Nanobody variants against a polymer-forming protein

The target is a polymer-forming protein from the Rhizobium/Agrobacterium group, or possibly one domain of it: MDQHIGDLIVTDVTIVSRHVTGLTHVKPGGNLIASGGLSGGLKIEAGANAVVSGEVGRNIHNEGNLVLSGNVLGRILGPGSVIKSAEASVSGDDRPLTS

The starting binder is a nanobody: DVQLVESGGGLVQPGGSLRLSCAASGFTVSDYLMGWFRQAPGKEREFIGAIMDYTDDTFYAVSVKGRFTISRDNSKNTLYLQMNSLRPEDTAVYYCAAERTGVLSSPPSYAYWGQGTLVTVSS

Numbering runs sequentially along each chain and follows no antibody scheme. All structures and binding effects here are computed, and none is measured.

The site centres on the target strand from Val13 to Val16, the adjoining loop residues and the N-terminus. The binder's CDR3 runs along this stretch, with Gly102 and Leu104 hydrogen-bonded, backbone to backbone, to target Ser17 and Ile15. Binder Leu33, Phe47, Met52 and Phe59 gather around target Ile15, while binder Asp53 and Arg100 form salt bridges with target Arg18 and Asp2, respectively. Each variant is made from, and compared with, the best design so far, called the parent.

Q: Is predicted binding up, down or flat after M52I/D53E?

A: Up, and this variant becomes the parent. In CDR2, Met52 rests on target Ile15, whereas Ile52 rests on Ser17. Glu53 keeps the aspartate's hydrogen bond to target Ser17 and salt bridge with Arg18, and adds packing against Arg18. The longer acid may suit that arginine better, but neither change is tested alone.

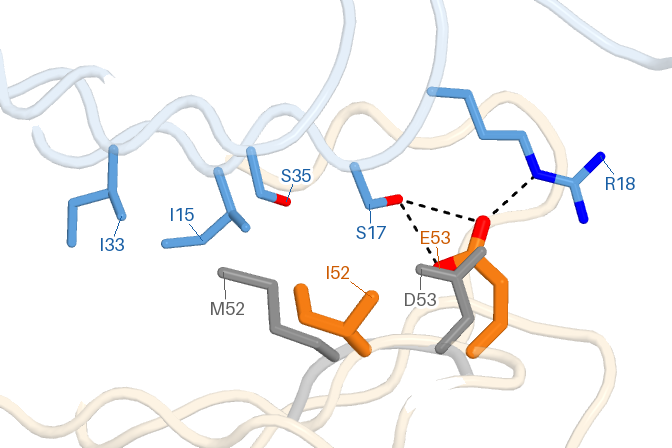
M52I/D53E near target Ile15, Ser17 and Arg18, with old side chains gray, new ones orange and target residues blue. These views use one predicted model apiece and draw its polar contacts as dashes; a bond that most other predictions lack is treated as absent in the text.

Q: For the E99D variant, in which direction, if any, does computed binding move?

A: It shows no clear movement, so the parent stays. Neither acid at this CDR3 position holds a lasting contact with the target. Further along the loop, Ser106 and Pro107 stop packing against target Asp12, and Ser106 loses a backbone hydrogen bond with target Val13, at no evident net cost.

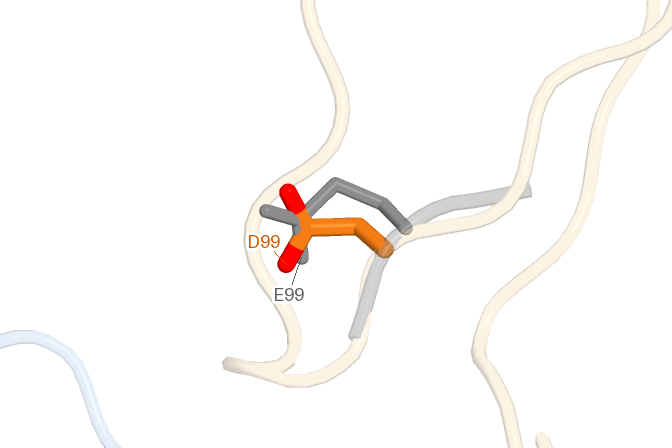
E99D, with no target residue near enough to draw.

Q: Is L33P/V103L expected to weaken or strengthen the binder's grip?

A: It weakens the predicted grip greatly and is dropped. In the parent, Leu33 of CDR1 lies against target Ile15 and Ser17, and Val103 of CDR3 against target His4 and Leu8. The variant cannot be placed reliably on the target. Proline may distort the backbone or leucine may crowd the valine's niche, but their effects cannot be separated.

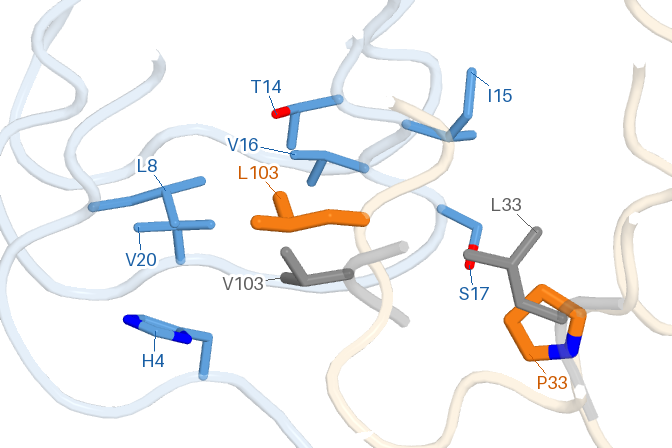
L33P/V103L laid onto the parent's pose, near target His4, Leu8, Ile15 and Ser17.

Q: Does Y110H rate as positive, negative or null for predicted affinity?

A: Positive, most likely, and the change is carried forward. Neither tyrosine nor histidine at this CDR3 position steadily touches the target, so the contacts do not explain the gain.

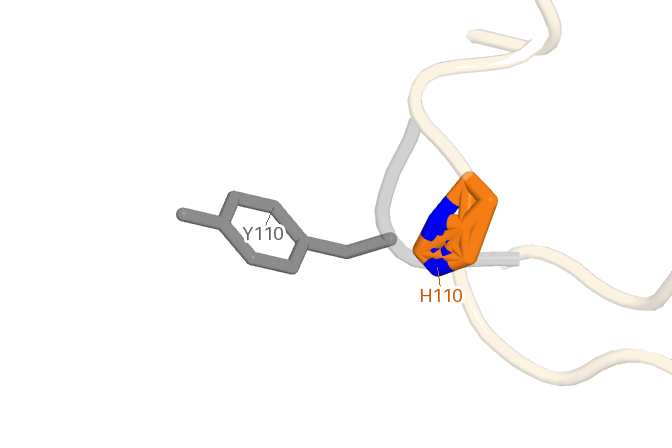
Y110H, with no target residue in drawing range.

Q: Suppose G102T is swapped in. Is that an upgrade for modelled binding?

A: No, a severe downgrade, and glycine stays. Gly102 pairs its backbone with target Ser17, while the threonine variant has no dependable bound arrangement. A branched side chain may disturb the loop's shape where it runs close to the target.

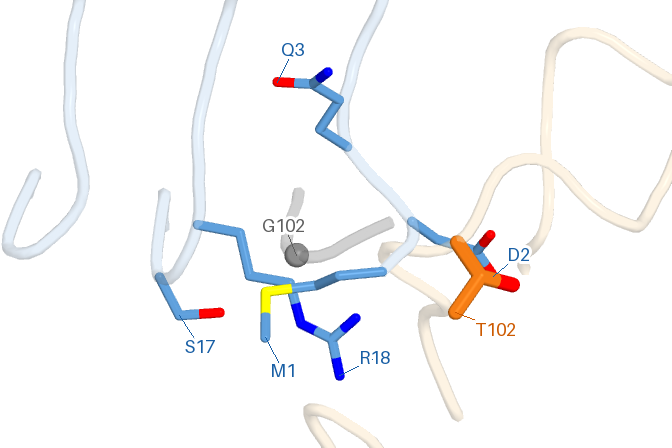
G102T superimposed on the parent's pose, near target Asp2, Ser17 and Arg18.

Q: Would ordering T101P be expected to give a better binder than the parent?

A: No, a far worse one by prediction, so it is set aside. Thr101 in CDR3 leans on target Gln3, and with proline the binding geometry becomes uncertain. Proline restricts the backbone and removes its amide hydrogen, which could upset the pairing at neighbouring Gly102.

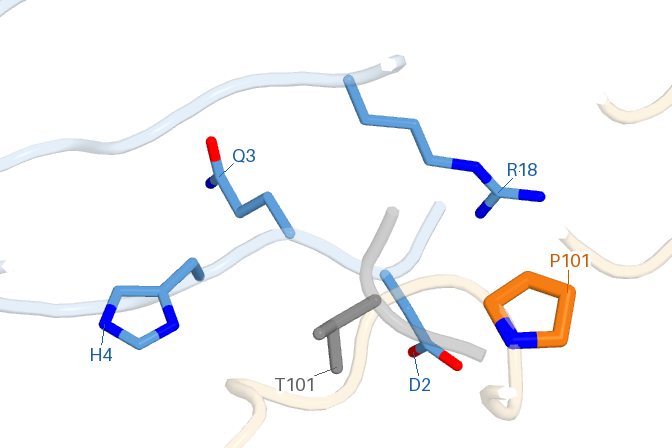
T101P laid over the parent's pose, beside target Asp2, Gln3, His4 and Arg18.

Q: Up, down or flat: where does computed binding go after D31K?

A: Far down, and Asp31 stays. Both residues at this CDR1 position hydrogen-bond to target Arg18 through the backbone, but in the variant binder Arg100 no longer packs against target Asp2. Reversing the charge plausibly makes this region less welcoming to the target's positive arginine.

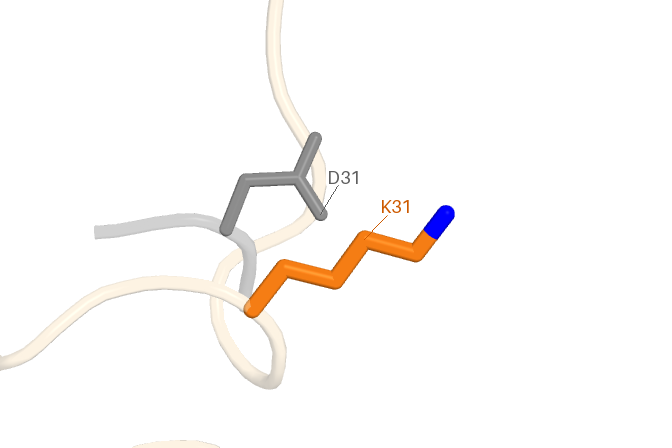
D31K, shown without target residues.

Q: Which way, if at all, does P107N shift predicted binding?

A: Upward, and the variant becomes the parent. Proline and asparagine at this CDR3 position both only graze target Asp12. Next door, Ser106 gains a hydrogen bond to Asp12, while binder Arg100 loses its packing on target Asp2. Removing the rigid proline may let the serine turn toward the acid.

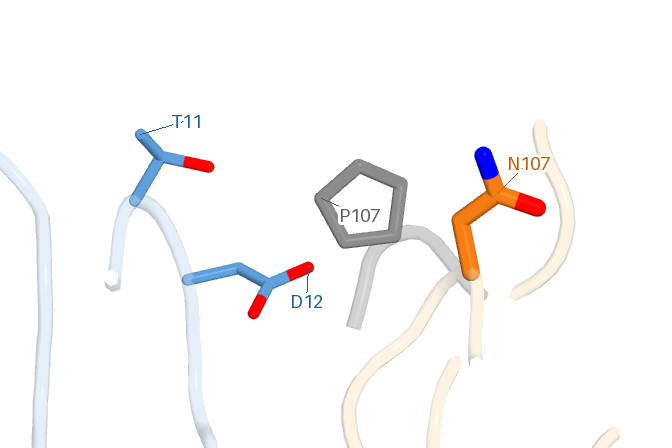
P107N beside target Thr11 and Asp12.

Q: Does T55S loosen or tighten the modelled hold on the target?

A: Neither, the predicted hold is essentially unchanged, and the parent stays. This CDR2 position makes no persistent target contact with either residue, so the missing methyl group probably matters little.

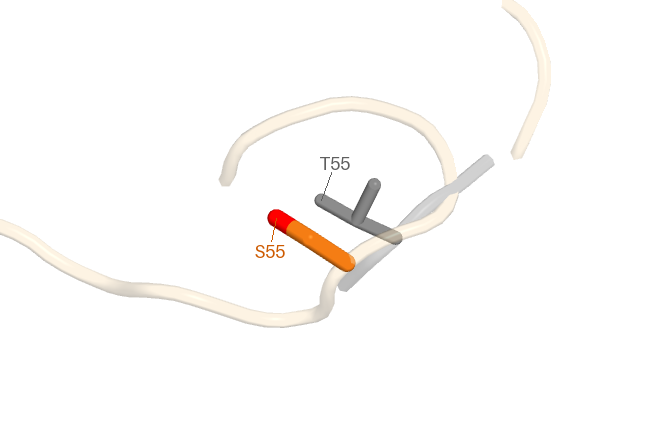
T55S, with no target residue close enough to show.

Q: Is L33I/T101S positive, negative or null for computed affinity?

A: Negative, most likely, and neither change is kept. Ile33 sits against target Ile15 as Leu33 does, while position 101 trades contact with target Gln3 for Met1. Altered branching at 33 or the lost methyl at 101 could loosen the fit, and the pair does not reveal which.

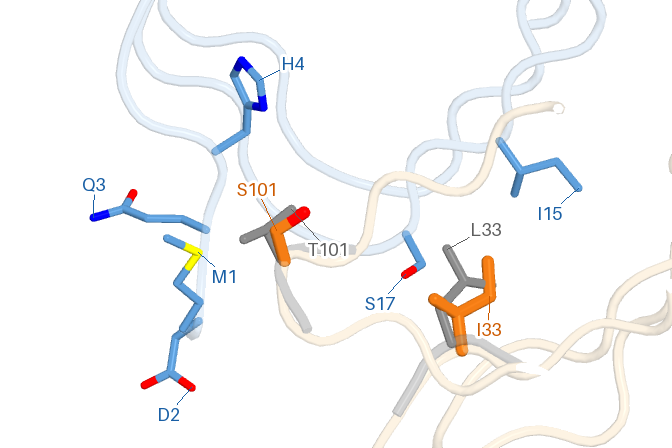
L33I/T101S near target Met1, Gln3, Ile15 and Ser17.

Q: If V103F goes in, is predicted binding upgraded?

A: No, it is sharply downgraded, and valine stays. Val103 nestles against target His4 and Leu8, but the phenylalanine variant finds no convincing placement. The niche is probably too small for a ring, a reading that also fits the earlier variant containing Leu103.

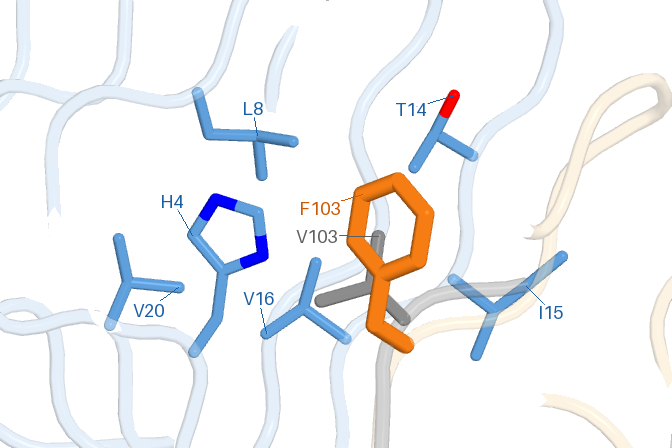
V103F among target His4, Leu8, Val16 and Val20.

Q: Would E53P deliver a better predicted binder than the parent?

A: No, a much worse one, so Glu53 remains. Proline still touches target Ser17 but gives up the hydrogen bond to it, along with the salt bridge and packing with Arg18. Binder Arg100 also loses its salt bridge with target Asp2, though binder Val103 gains contact with target Val16. Losing the acid is a likely cause, perhaps with added strain in CDR2.

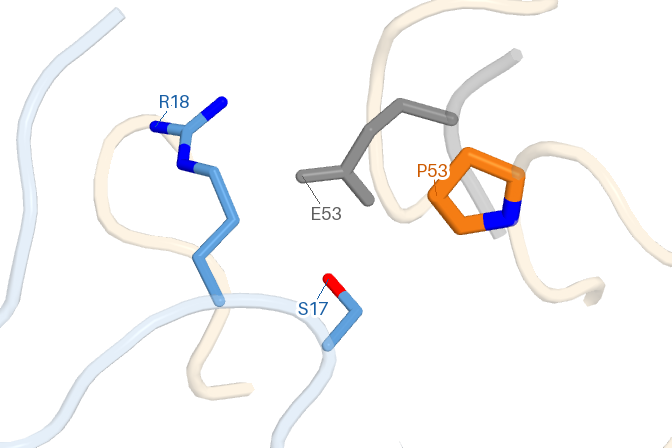
E53P beside target Ser17 and Arg18.

Q: After L104Y, is modelled binding up, down or flat?

A: Down by a wide margin, and leucine is retained. Leu104 pairs with the backbone of target Ile15, and the tyrosine variant yields no trustworthy complex. Tyrosine could in principle make the same bond, so its bulk or polarity may be what interferes.

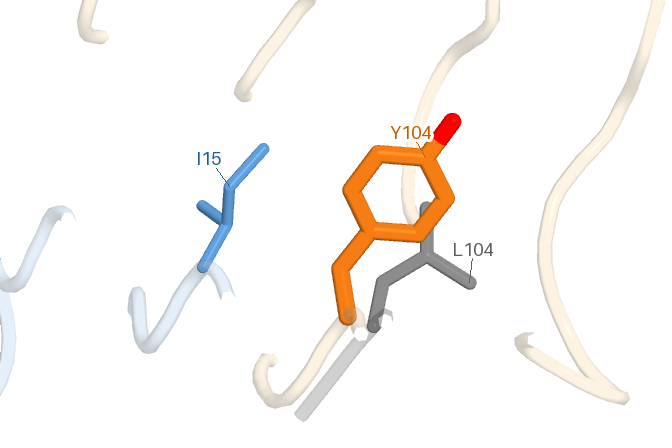
L104Y next to target Ile15.

Q: In which direction, if any, does G102Y/S105T take computed binding?

A: Steeply downward, and the parent stands. Tyr102 preserves the backbone pairing with target Ser17 and presses against Asp2 and Arg18, while Thr105 touches target Thr14 as serine does. Binder Val103 gains contact with target Val16. However, binder Asp31 and Arg100 lose their backbone hydrogen bonds to Arg18, and Arg100 its salt bridge with Asp2. The ring may displace these partners. That fits the G102T result, although S105T could contribute.

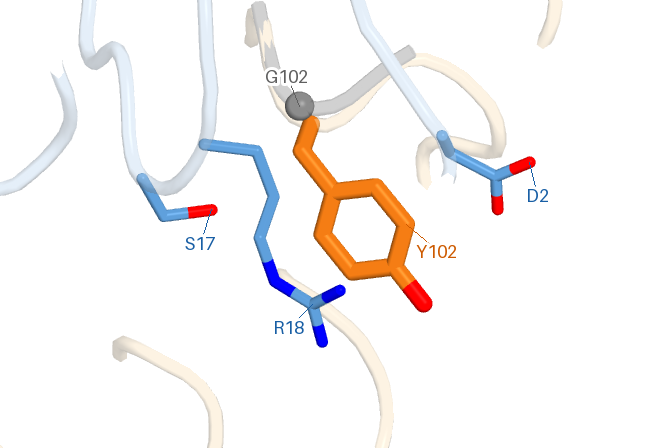
G102Y with target Asp2, Ser17 and Arg18.

Q: On the current parent, does E99D weaken or strengthen the predicted grip?

A: It strengthens it, and the change is carried forward. Position 99 still has no stable target contact, and binder Arg100 loses its salt bridge with target Asp2, so the contacts leave the gain unexplained. The parent has acquired Y110H and P107N since the neutral result for this change, so context may matter.

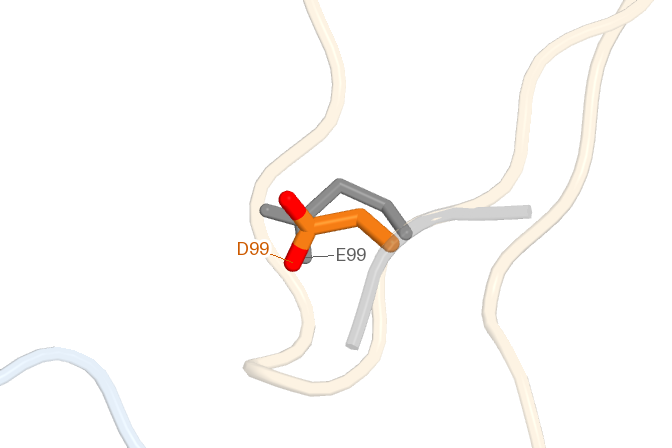
E99D, with no target residue near enough to appear.

Q: How does R100I/T101W rate for expected affinity: positive, negative or null?

A: Strongly negative, most likely, and both changes are discarded. In this parent, Arg100 rests on target Met1, and Thr101 on Met1 and Gln3. Ile100 merely brushes target Asp2 and Arg18, and Trp101 keeps only Gln3. Losing the packing on Met1 may matter, but neither change can be blamed alone.

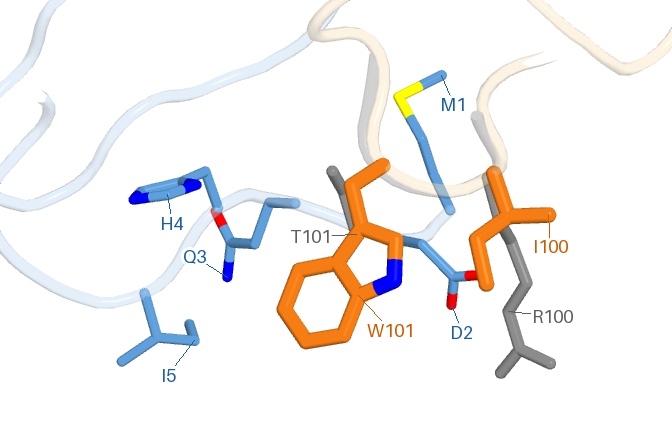
R100I/T101W near target Met1, Asp2 and Gln3.

Q: Suppose the binder takes S105K. Is that a computed upgrade for binding?

A: No, a downgrade, and serine stays. Lys105 keeps the packing on target Thr14 and adds hydrogen bonds to Thr14 and the backbone of target Ile9. Binder Ser106 also gains packing on target Asp12 and hydrogen bonding to the Val13 backbone. These gains do not account for the decline, though confining a long, charged side chain may carry a cost.

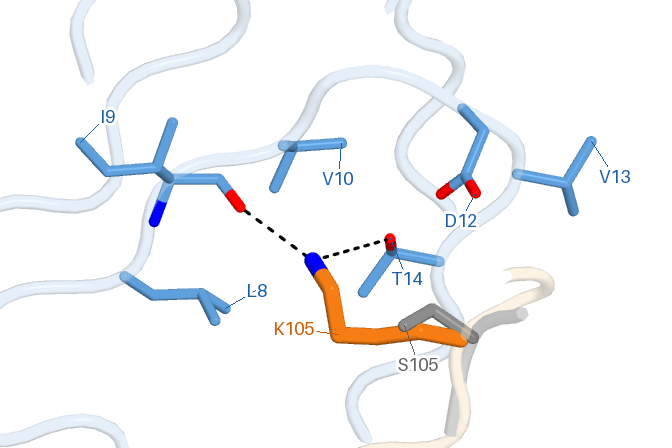
S105K near target Ile9, Asp12, Val13 and Thr14.

Q: Would ordering Y54G be expected to improve on the parent?

A: No, it gives an equivalent binder by prediction, and the parent is kept. Tyr54 in CDR2 only skims target Arg18 in this parent, and glycine makes no lasting contact, so the ring appears to contribute little.

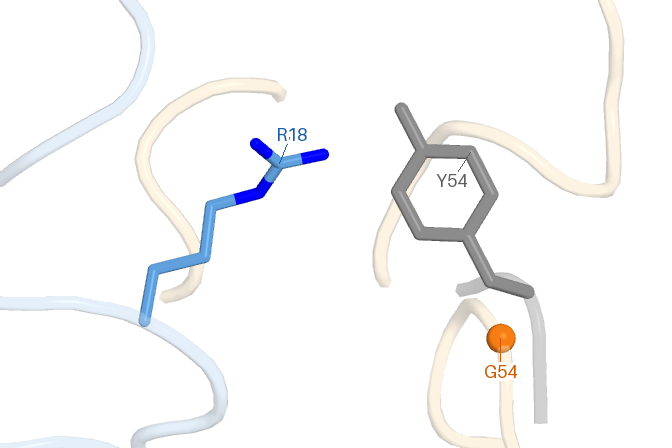
Y54G beside target Arg18.

The best design overall carries M52I/D53E/E99D/P107N/Y110H. It is predicted to bind far better than the start, with a confidently modelled interface.

Its sequence is: DVQLVESGGGLVQPGGSLRLSCAASGFTVSDYLMGWFRQAPGKEREFIGAIIEYTDDTFYAVSVKGRFTISRDNSKNTLYLQMNSLRPEDTAVYYCAADRTGVLSSNPSHAYWGQGTLVTVSS

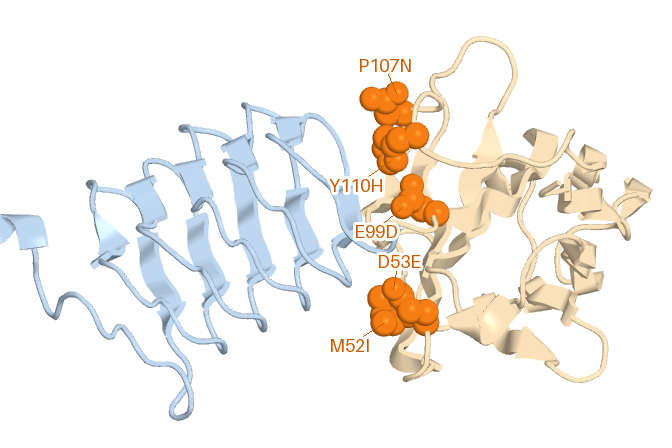
The whole final complex, with the target pale blue, the binder pale orange and side chains that differ from the start as orange spheres.

The predictions favor a binder whose CDR3 pairs its backbone with target Ile15 and Ser17. That stretch does best with glycine at 102, a compact valine at 103 against target His4 and Leu8, and leucine at 104. Small polar residues flank it, with Thr101 on target Met1 and Gln3, Ser105 on Thr14, and Ser106 bonded to Asp12. Asn107, Asp99 and His110 are favored despite little or no direct contact.

Outside CDR3, the modelled interface relies on an acid at binder position 53 for target Ser17 and Arg18, with Ile52 beside it and Asp31 offering its backbone to Arg18. Hydrophobic Leu33, Phe47 and Phe59 cover target Val13, Ile15 and Ile33, though the phenylalanines are never varied. Binder positions 54 and 55 tolerate smaller residues. The predictions argue against added bulk at 102 to 104, lysine at 31 or 105, and proline at 53, 101 and possibly 33.